# Mutations in a minibinder against a DUF2147 protein

The target was a DUF2147 domain-containing protein from Alphaproteobacteria.

Target sequence: MLPFLLLLAAAAPQSVEGLWLNDDKKGLVQIAPCGAKVCGRIVKVLSRDPKAPKTDVHNPNPALRGRGFVGLPVLTGFERDGNVWKNGRAYDPESGKSYKSTLQLNPDGSLRVTGCVLFICESRRWTRAR

Starting binder sequence: SVEAFVANFGTDDPDDQANTRDATRRVFARDPALQRAFEAGDPAGLAEAKRQVLRALLRDPRYAFLGEPPPQ

The predicted pose of the binder on its target:
């Protein structure tokens, strides 16, 4: 029997892959391989706001506005470079805007998610969900 | 035009262009005289329009990365 324990040990949290709770606690995002890159999709909506949209209504593409949030791609195209995942895109369905983005693990195991417009950057801190 | 103004930021990134274009439209809508000054080739108008667009990108919650949505 091939030792699956070696494969599970290789999945130790040295990577951004996994399940993440965003900083406003409105959703869970699964980050996983997408070909040679890393991508993230919403897997659960935690907000109980009855006024919150149920679909991706702010998307700039009208054909996409009917999509539900579960399965929605919100992180795409990240390329690992050492301790940083670069050249990705982050989509914010609340604003309908997309950003150049990077991901990096903080020393405490939380996720630093950074988005930029021009040279103006802002970071968010996501926590690993268990 | 708005497109000619956005070119002054020197970005070919499509998300940068989309966000900057949206901010430019809002700045010029609230200050049409500023738009006219830029279009007339006034260097002070260009400089002021750039400052106002950068201020919007920095301060306006519409452009905040994963920020709280604006109230209805």
């Amino acid at each position: 029997m091939l030792p699956f324990l070696l494969l599970l040990a290789a999945a130790a949290p040295q990577s951004v892959e996994g399940l993440w709770l965003n900083d406003d606690k409105k959703g869970l995002v699964q980050i996983a391989p997408c070909g040679a890159k890393v991508c993230g999709r919403i897997v659960k909506v935690l907000s109980r706001d009855p006024k919150a949209p149920k679909t991706d209504v702010h998307n700039p593409n009208p054909a996409l506005r009917g999509r539900g949030f579960v399965g929605l791609p919100v992180l795409t195209g990240f390329e690992r470079d050492g301790n940083v995942w670069k050249n990705g895109r982050a989509y914010d369905p609340e604003s309908g805007k997309s950003y150049k983005s990077t991901l990096q693990l903080n020393p405490d195991g939380s996720l630093r998610v950074t988005g930029c417009v021009l040279f103006i950057c802002e970071s968010r801190r996501w926590t690993r969900a268990r | 035009s708005v497109e000619a103004f956005v070119a002054n930021f020197g970005t070919d990134d499509p998300d940068d262009q989309a966000n900057t274009r949206d901010a430019t439209r809002r700045v010029f809508a609230r200050d049409p005289a500023l738009q006219r000054a830029f279009e007339a080739g006034d260097p002070a108008g260009l400089a002021e329009a750039k400052r106002q667009v950068l201020r919007a990108l920095l301060r306006d919650p519409r452009y905040a990365f994963l920020g709280e949505p604006p109230p209805q």

All structures and outcomes were predicted rather than measured, and real binding may differ.

## Phe9Leu and Phe65Trp

Binder Phe9 rested against target Leu118, while binder Phe65 lay on a target patch that included Ala90, Tyr99, Val113 and Gly115. Per the model, these mutations probably lowered affinity. Neither new residue kept a steady contact, suggesting that leucine was too short, tryptophan too bulky, or both.

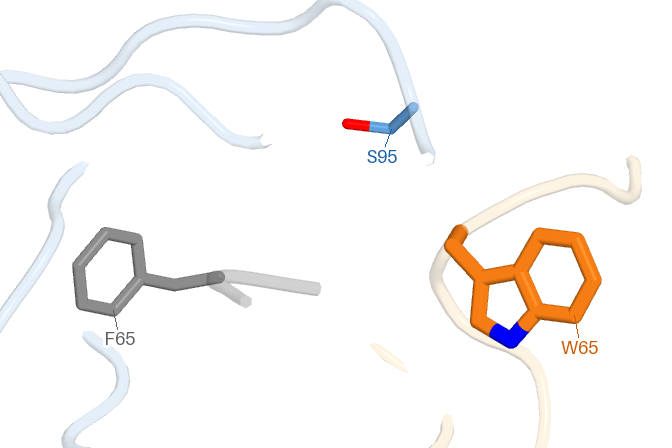
Phe65Trp near target Ser95, with the old side chain gray, the new one orange and the target blue. Only one of the repeated predictions is pictured each time, with dashes for its possible hydrogen bonds; a bond that most other predictions lack is treated as absent in the text.

## Thr20Glu, Leu58Met, Leu66Phe and Glu68Gln

Binder Leu58 touched target Ile120, and binder Leu66 met target Asp92, Arg124 and Trp126; Thr20 and Glu68 only grazed the target. Against the baseline, this candidate was at a large disadvantage in predicted binding. It could not be placed reliably on the target, so the cause remained unclear.

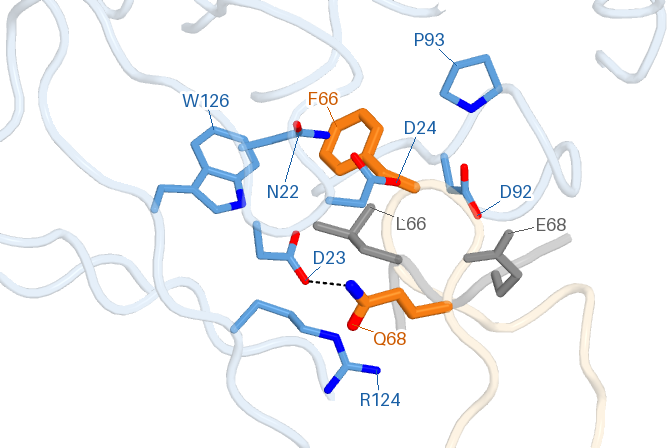
Leu66Phe and Glu68Gln with target Asp24, Asp92, Arg124 and Trp126.

## Asp13Tyr, Asp16Phe, Leu54Met and Pro69His

Binder Asp13 and Asp16 formed salt bridges with target Arg89 and Lys100, respectively; binder Leu54 and Pro69 touched target Phe119 and Glu94. The mutations were expected to leave the binder attached far less tightly. No reliable pose emerged, but removing acidic partners of the target's basic residues was a plausible cause.

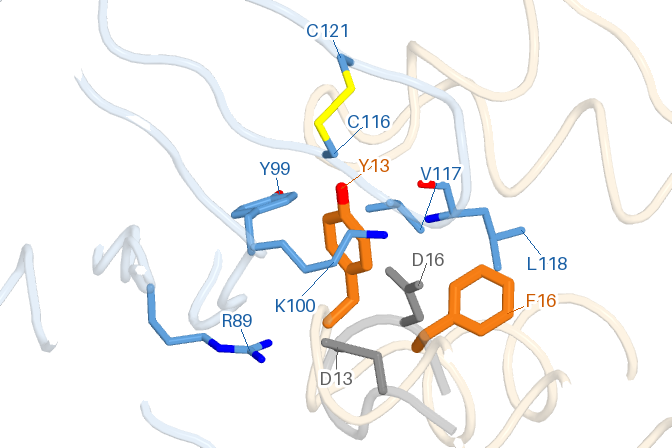
Asp16Phe and Asp13Tyr overlaid on the earlier pose, with target Arg89, Lys100 and Leu118.

## Asp60Asn and Pro61Leu

Binder Asp60 and Pro61, in helix 4, had no steady target contact. This pair of mutations outperformed the baseline in predicted binding and was carried forward.

The pose shifted, and binder Leu61 settled against target Tyr99, Gly115, Cys116, Ile120, Cys121 and Glu122, while Asn60 only brushed the target. Covering this largely nonpolar surface probably helped, although neither mutation was tested alone.

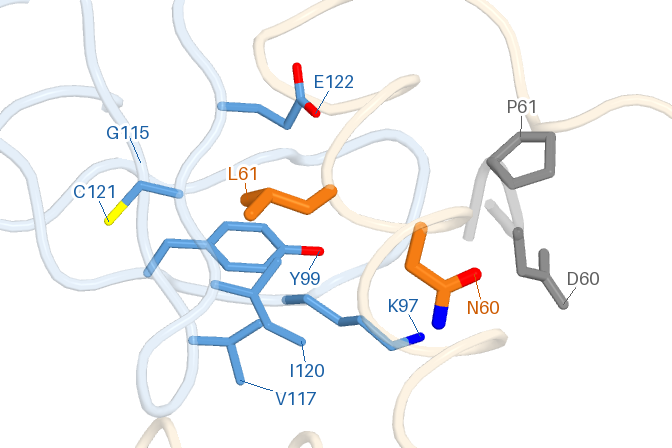
Pro61Leu and Asp60Asn with target Lys97, Tyr99, Gly115 and Ile120.

## Asp16Ser and Asp22Tyr

In binder helix 2, Asp16 paired with target Lys100 and Asp22 with target Lys97. According to the model, the mutations probably reduced affinity. Binder Ser16 kept a hydrogen bond to the target's Leu118 backbone, and Tyr22 still touched target Lys97, but the salt bridges vanished. Contact apparently did not substitute for charge pairing.

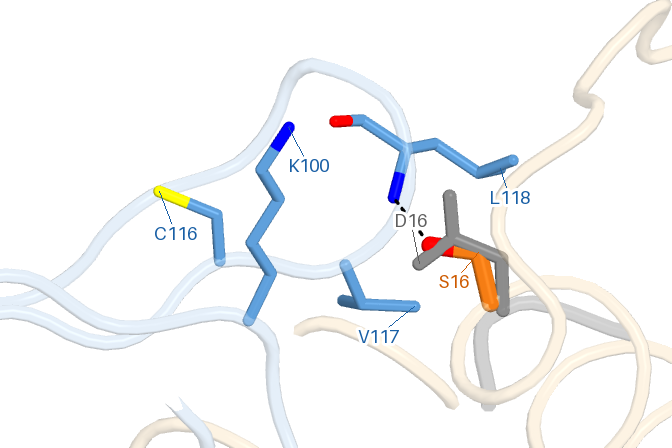
Asp16Ser with target Lys100, Val117 and Leu118.

## Asp15Glu, Leu54Glu, Leu57Val and Leu66Ser

Binder Asp15 paired with target Arg89, and binder Leu54 and Leu57 touched target Ile120 and Val117; binder Leu66 now had no steady partner. Between candidate and baseline, predicted binding favored the baseline. The salt bridge and packing survived, so contacts did not explain the result. Placing the charged binder Glu54 against nonpolar target Ile120 may have been costly.

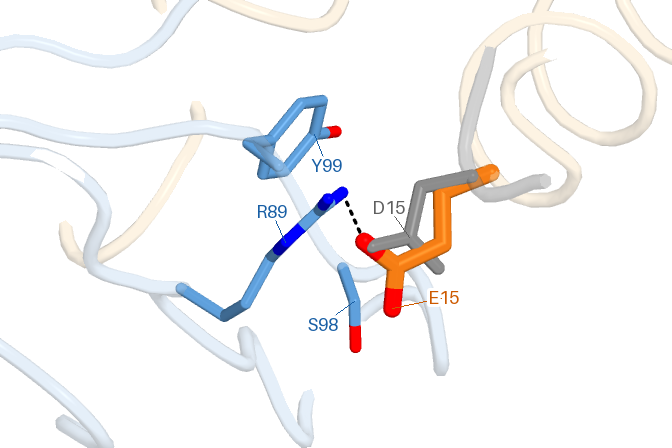
Asp15Glu with target Arg89, Ser98 and Tyr99.

## Leu58Arg, Arg62Lys, Ala64Ser and Phe65Asp

Binder Leu58 touched target Ile120, and binder Arg62 paired with target Glu122. In the following binder loop, Ala64 met target Asp92 and Tyr99, and Phe65 covered target Ala90, Val113 and Gly115. The mutations were predicted to leave the binder more tightly bound, and all four joined the baseline.

In a shifted pose, binder Ser64 hydrogen-bonded to target Asp92. Binder Asp65 formed a salt bridge with target Lys26, despite lying near the target's acidic Asp24, Asp92 and Glu94. Binder Leu66 moved onto target Ala90, Tyr99 and Gly115. The loop thus seemed to gain polar contacts while leucine took over part of the phenylalanine's role.

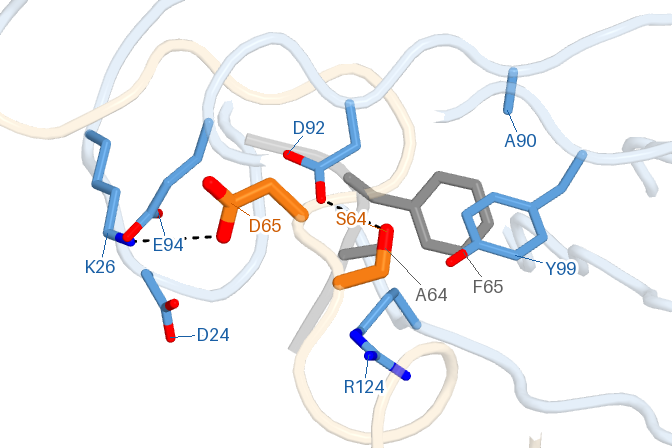
Phe65Asp and Ala64Ser with target Lys26, Asp92, Tyr99 and Arg124.

## Asn19Gln and Ser64Phe

Binder Asn19 hydrogen-bonded to the target's Ser98 backbone, and binder Ser64 to target Asp92 and Arg124. This set underperformed the baseline in computed binding. Binder Gln19 kept its bond, whereas Phe64 traded hydrogen bonds for packing around target Ala90 and Val113. The pose moved and binder Leu61 lost its backbone bond to target Arg124, so the new packing may have cost more than it supplied.

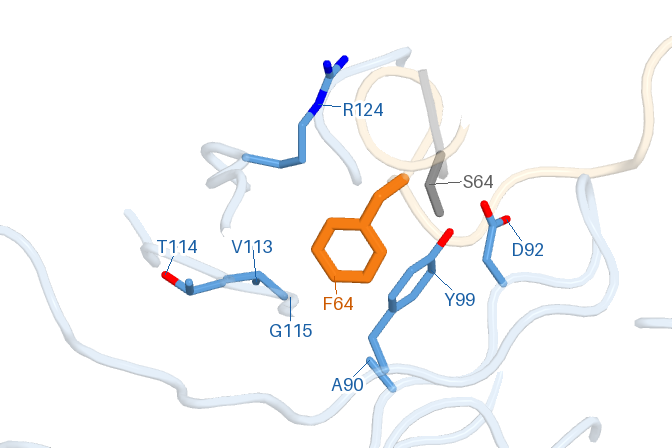
Ser64Phe with target Ala90, Asp92, Tyr99 and Val113.

## Ala29Arg and Tyr63His

Binder Ala29 made no steady contact, and Tyr63 only skimmed target Arg124. Per the model, the mutations probably left affinity about the same, and the baseline was retained. The new residues were just as peripheral, which likely explained the tolerance.

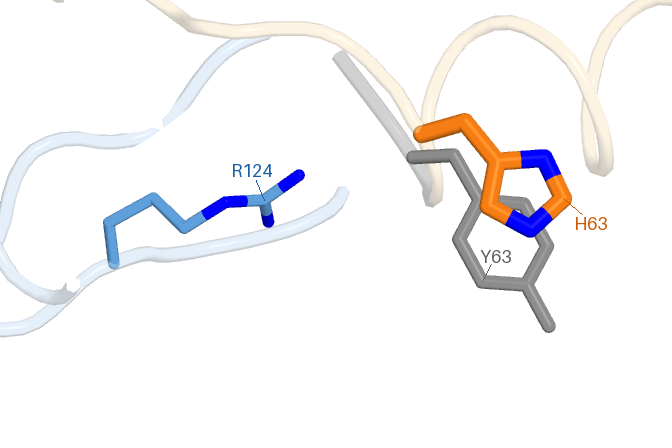
Tyr63His with target Arg124.

## Asp16Tyr and Tyr63Glu

Binder Asp16 engaged target Lys100 and the Leu118 backbone, while binder Tyr63 sat at the interface's edge. In modelled binding, the advantage went to the baseline. Binder Glu63 stayed marginal; Tyr16 still lay against target Val117 and Leu118 but lacked the salt bridge and hydrogen bond. Binder Phe9 and Thr11 also left target Leu118, suggesting that the aspartate helped seat this region.

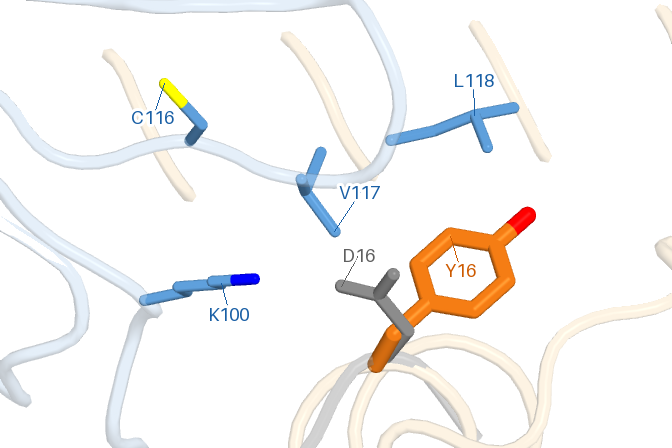
Asp16Tyr with target Lys100, Val117 and Leu118.

## Asp15Glu, Arg58Lys, Leu61Phe and Gln72Glu

Binder Asp15 paired with target Arg89, binder Arg58 and Leu61 both touched target Ile120, and binder Gln72 had a backbone hydrogen bond to target Ser47. The candidate was expected to bind far less tightly.

That salt bridge and hydrogen bond disappeared, although binder Lys58 and Phe61 packed much as their predecessors had. Binder Lys62 lost its backbone bond to target Arg124, perhaps displaced by the neighboring ring.

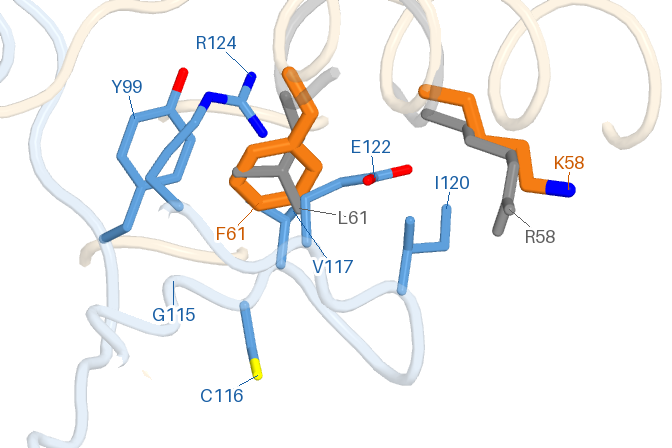
Leu61Phe and Arg58Lys with target Tyr99, Val117, Ile120 and Arg124.

## Asp16Leu, Lys62Thr, Leu66Gln and Gln72Ile

Binder Asp16 paired with target Lys100, and binder Leu66 covered the target's Ala90 patch. Binder Lys62 and Gln72 made backbone bonds to target Arg124 and Ser47. This set fell far short of the baseline in predicted binding. The pose shifted and all these interactions were lost, with binder Gln66 meeting target Glu94 instead. Polar and hydrophobic losses probably added together.

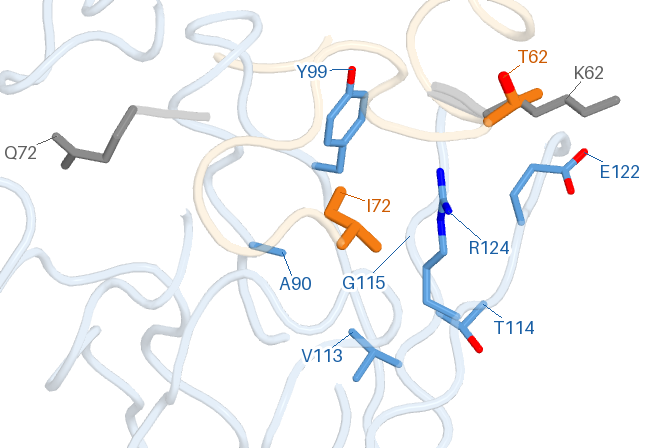
Gln72Ile and Lys62Thr, with target Tyr99, Glu122 and Arg124 drawn.

## Leu61Pro, Lys62Arg, Ser64Ala and Asp65Phe

These mutations restored starting residues. Binder Leu61 and Lys62 had touched target Glu122 and Arg124, while binder Ser64 and Asp65 engaged target Asp92 and Lys26. The model indicated a probable large drop in affinity.

In the altered pose, binder Pro61 had no steady contact, and Arg62 and Ala64 only grazed the target. Binder Phe65 reached target Tyr99, but binder Leu66 left it. The ring apparently could not make up for the lost leucine packing and polar bonds.

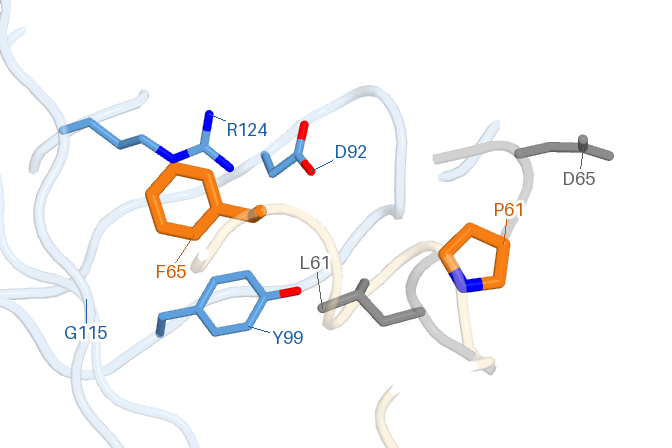
Asp65Phe and Leu61Pro with target Asp92, Tyr99, Gly115 and Arg124.

## Asp13Gln, Leu61Phe, Leu66Ser and Pro69His

Binder Asp13 paired with target Arg89, both leucines touched target Tyr99, and binder Pro69 rested on target Lys26, Gly27, Ile42 and Val45. Predicted binding favored the baseline by a wide margin. The pose changed and binder Phe61 stayed packed, but Gln13 lacked the salt bridge, and Ser66 and His69 disengaged from the target. Any of these changes could have contributed.

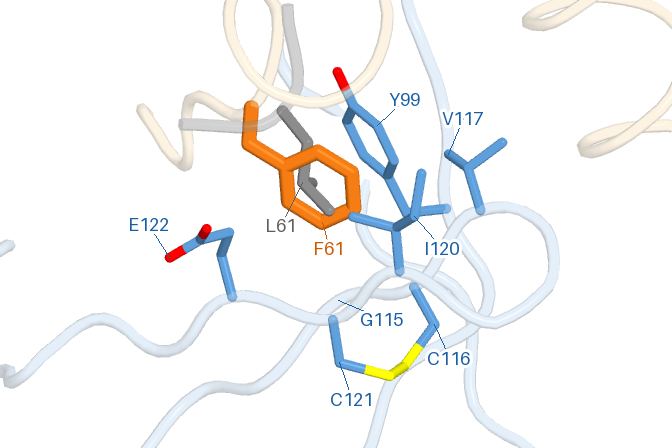
Leu61Phe with target Tyr99, Cys116, Val117 and Ile120.

## Asp22Met and Tyr63Phe

Binder Asp22 paired with target Lys97, and Tyr63 lightly touched target Arg124. As modelled, the mutations probably left the binder less tightly bound. Binder Met22 kept contact without the salt bridge, while Phe63 entered the target's Ala90 patch in a shifted pose. Binder Leu61 lost contacts, so the ring may again have gained packing at its neighbor's expense.

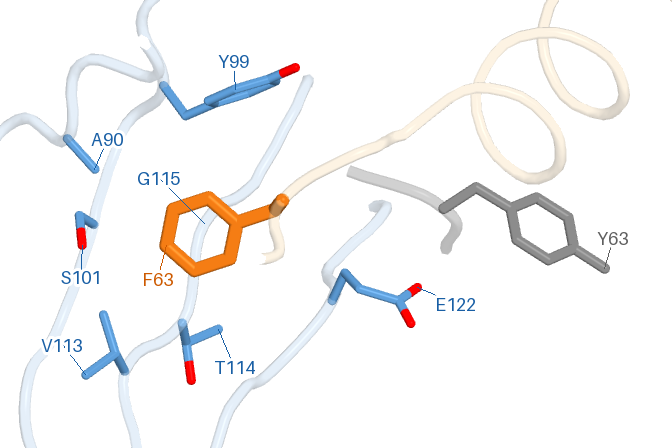
Tyr63Phe with target Ala90, Tyr99, Val113 and Gly115.

## Thr11Phe, Asp13Glu, Asp16Trp and Gly67Phe

Binder Thr11 touched target Leu118, binder Asp13 and Asp16 paired with target Arg89 and Lys100, and binder Gly67 shared a backbone hydrogen bond with target Tyr91. This set greatly underperformed the baseline in computed binding.

Binder Phe11 and Trp16 lay on target Leu118, and binder Phe67 on target Lys26, Gly27 and Ile42, while binder Glu13 disengaged. The added bulk seemingly failed to offset the lost salt bridges and hydrogen bonds.

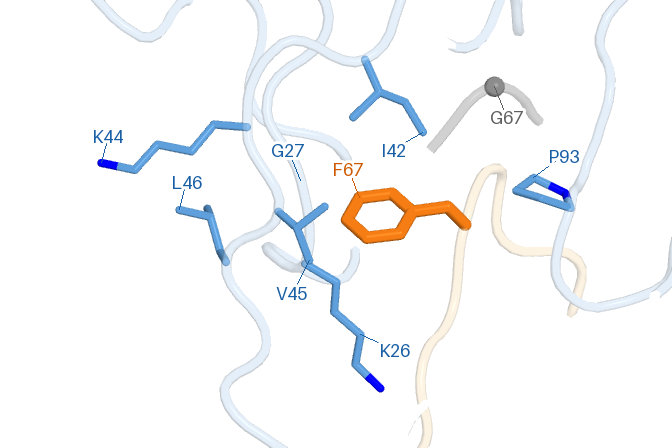
Gly67Phe with target Lys26, Gly27 and Ile42.

## The final design and what the predictions favored

The best design carried Leu58Arg, Asp60Asn, Pro61Leu, Arg62Lys, Ala64Ser and Phe65Asp. It was predicted to bind far better than the starting design, with a confidently modelled interface.

Final binder sequence: SVEAFVANFGTDDPDDQANTRDATRRVFARDPALQRAFEAGDPAGLAEAKRQVLRALRRNLKYSDLGEPPPQ

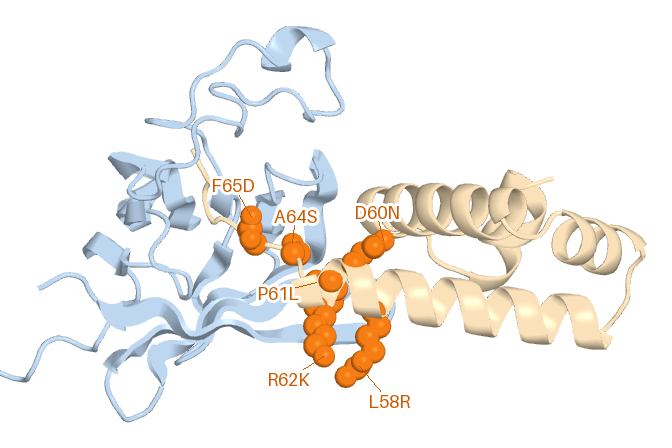
The final complex, with the target pale blue, the binder pale orange and mutated side chains as orange spheres.

Because mutations always came in groups, the preferences at individual positions were inferred. The predictions favored aspartates at binder positions 13, 15, 16 and 22, facing target Arg89, Lys100 and Lys97. Beside these, binder Phe9 and Leu57 supplied nonpolar packing against target Leu118 and Val117.

They also favored leucines at binder positions 61 and 66, covering the surface around target Tyr99 and Gly115, with small polar residues between them: Ser64 for target Asp92 and Asp65 for target Lys26. Further along the binder, Gly67 met the backbone of target Tyr91, and Pro69 covered target Ile42 and Val45. Binder positions 29 and 63 tolerated arginine and histidine, respectively.

The predictions disfavored sets that removed the acidic side chains, put proline or phenylalanine at binder position 61, made position 66 polar, or gained aromatic packing at the expense of established salt bridges and hydrogen bonds.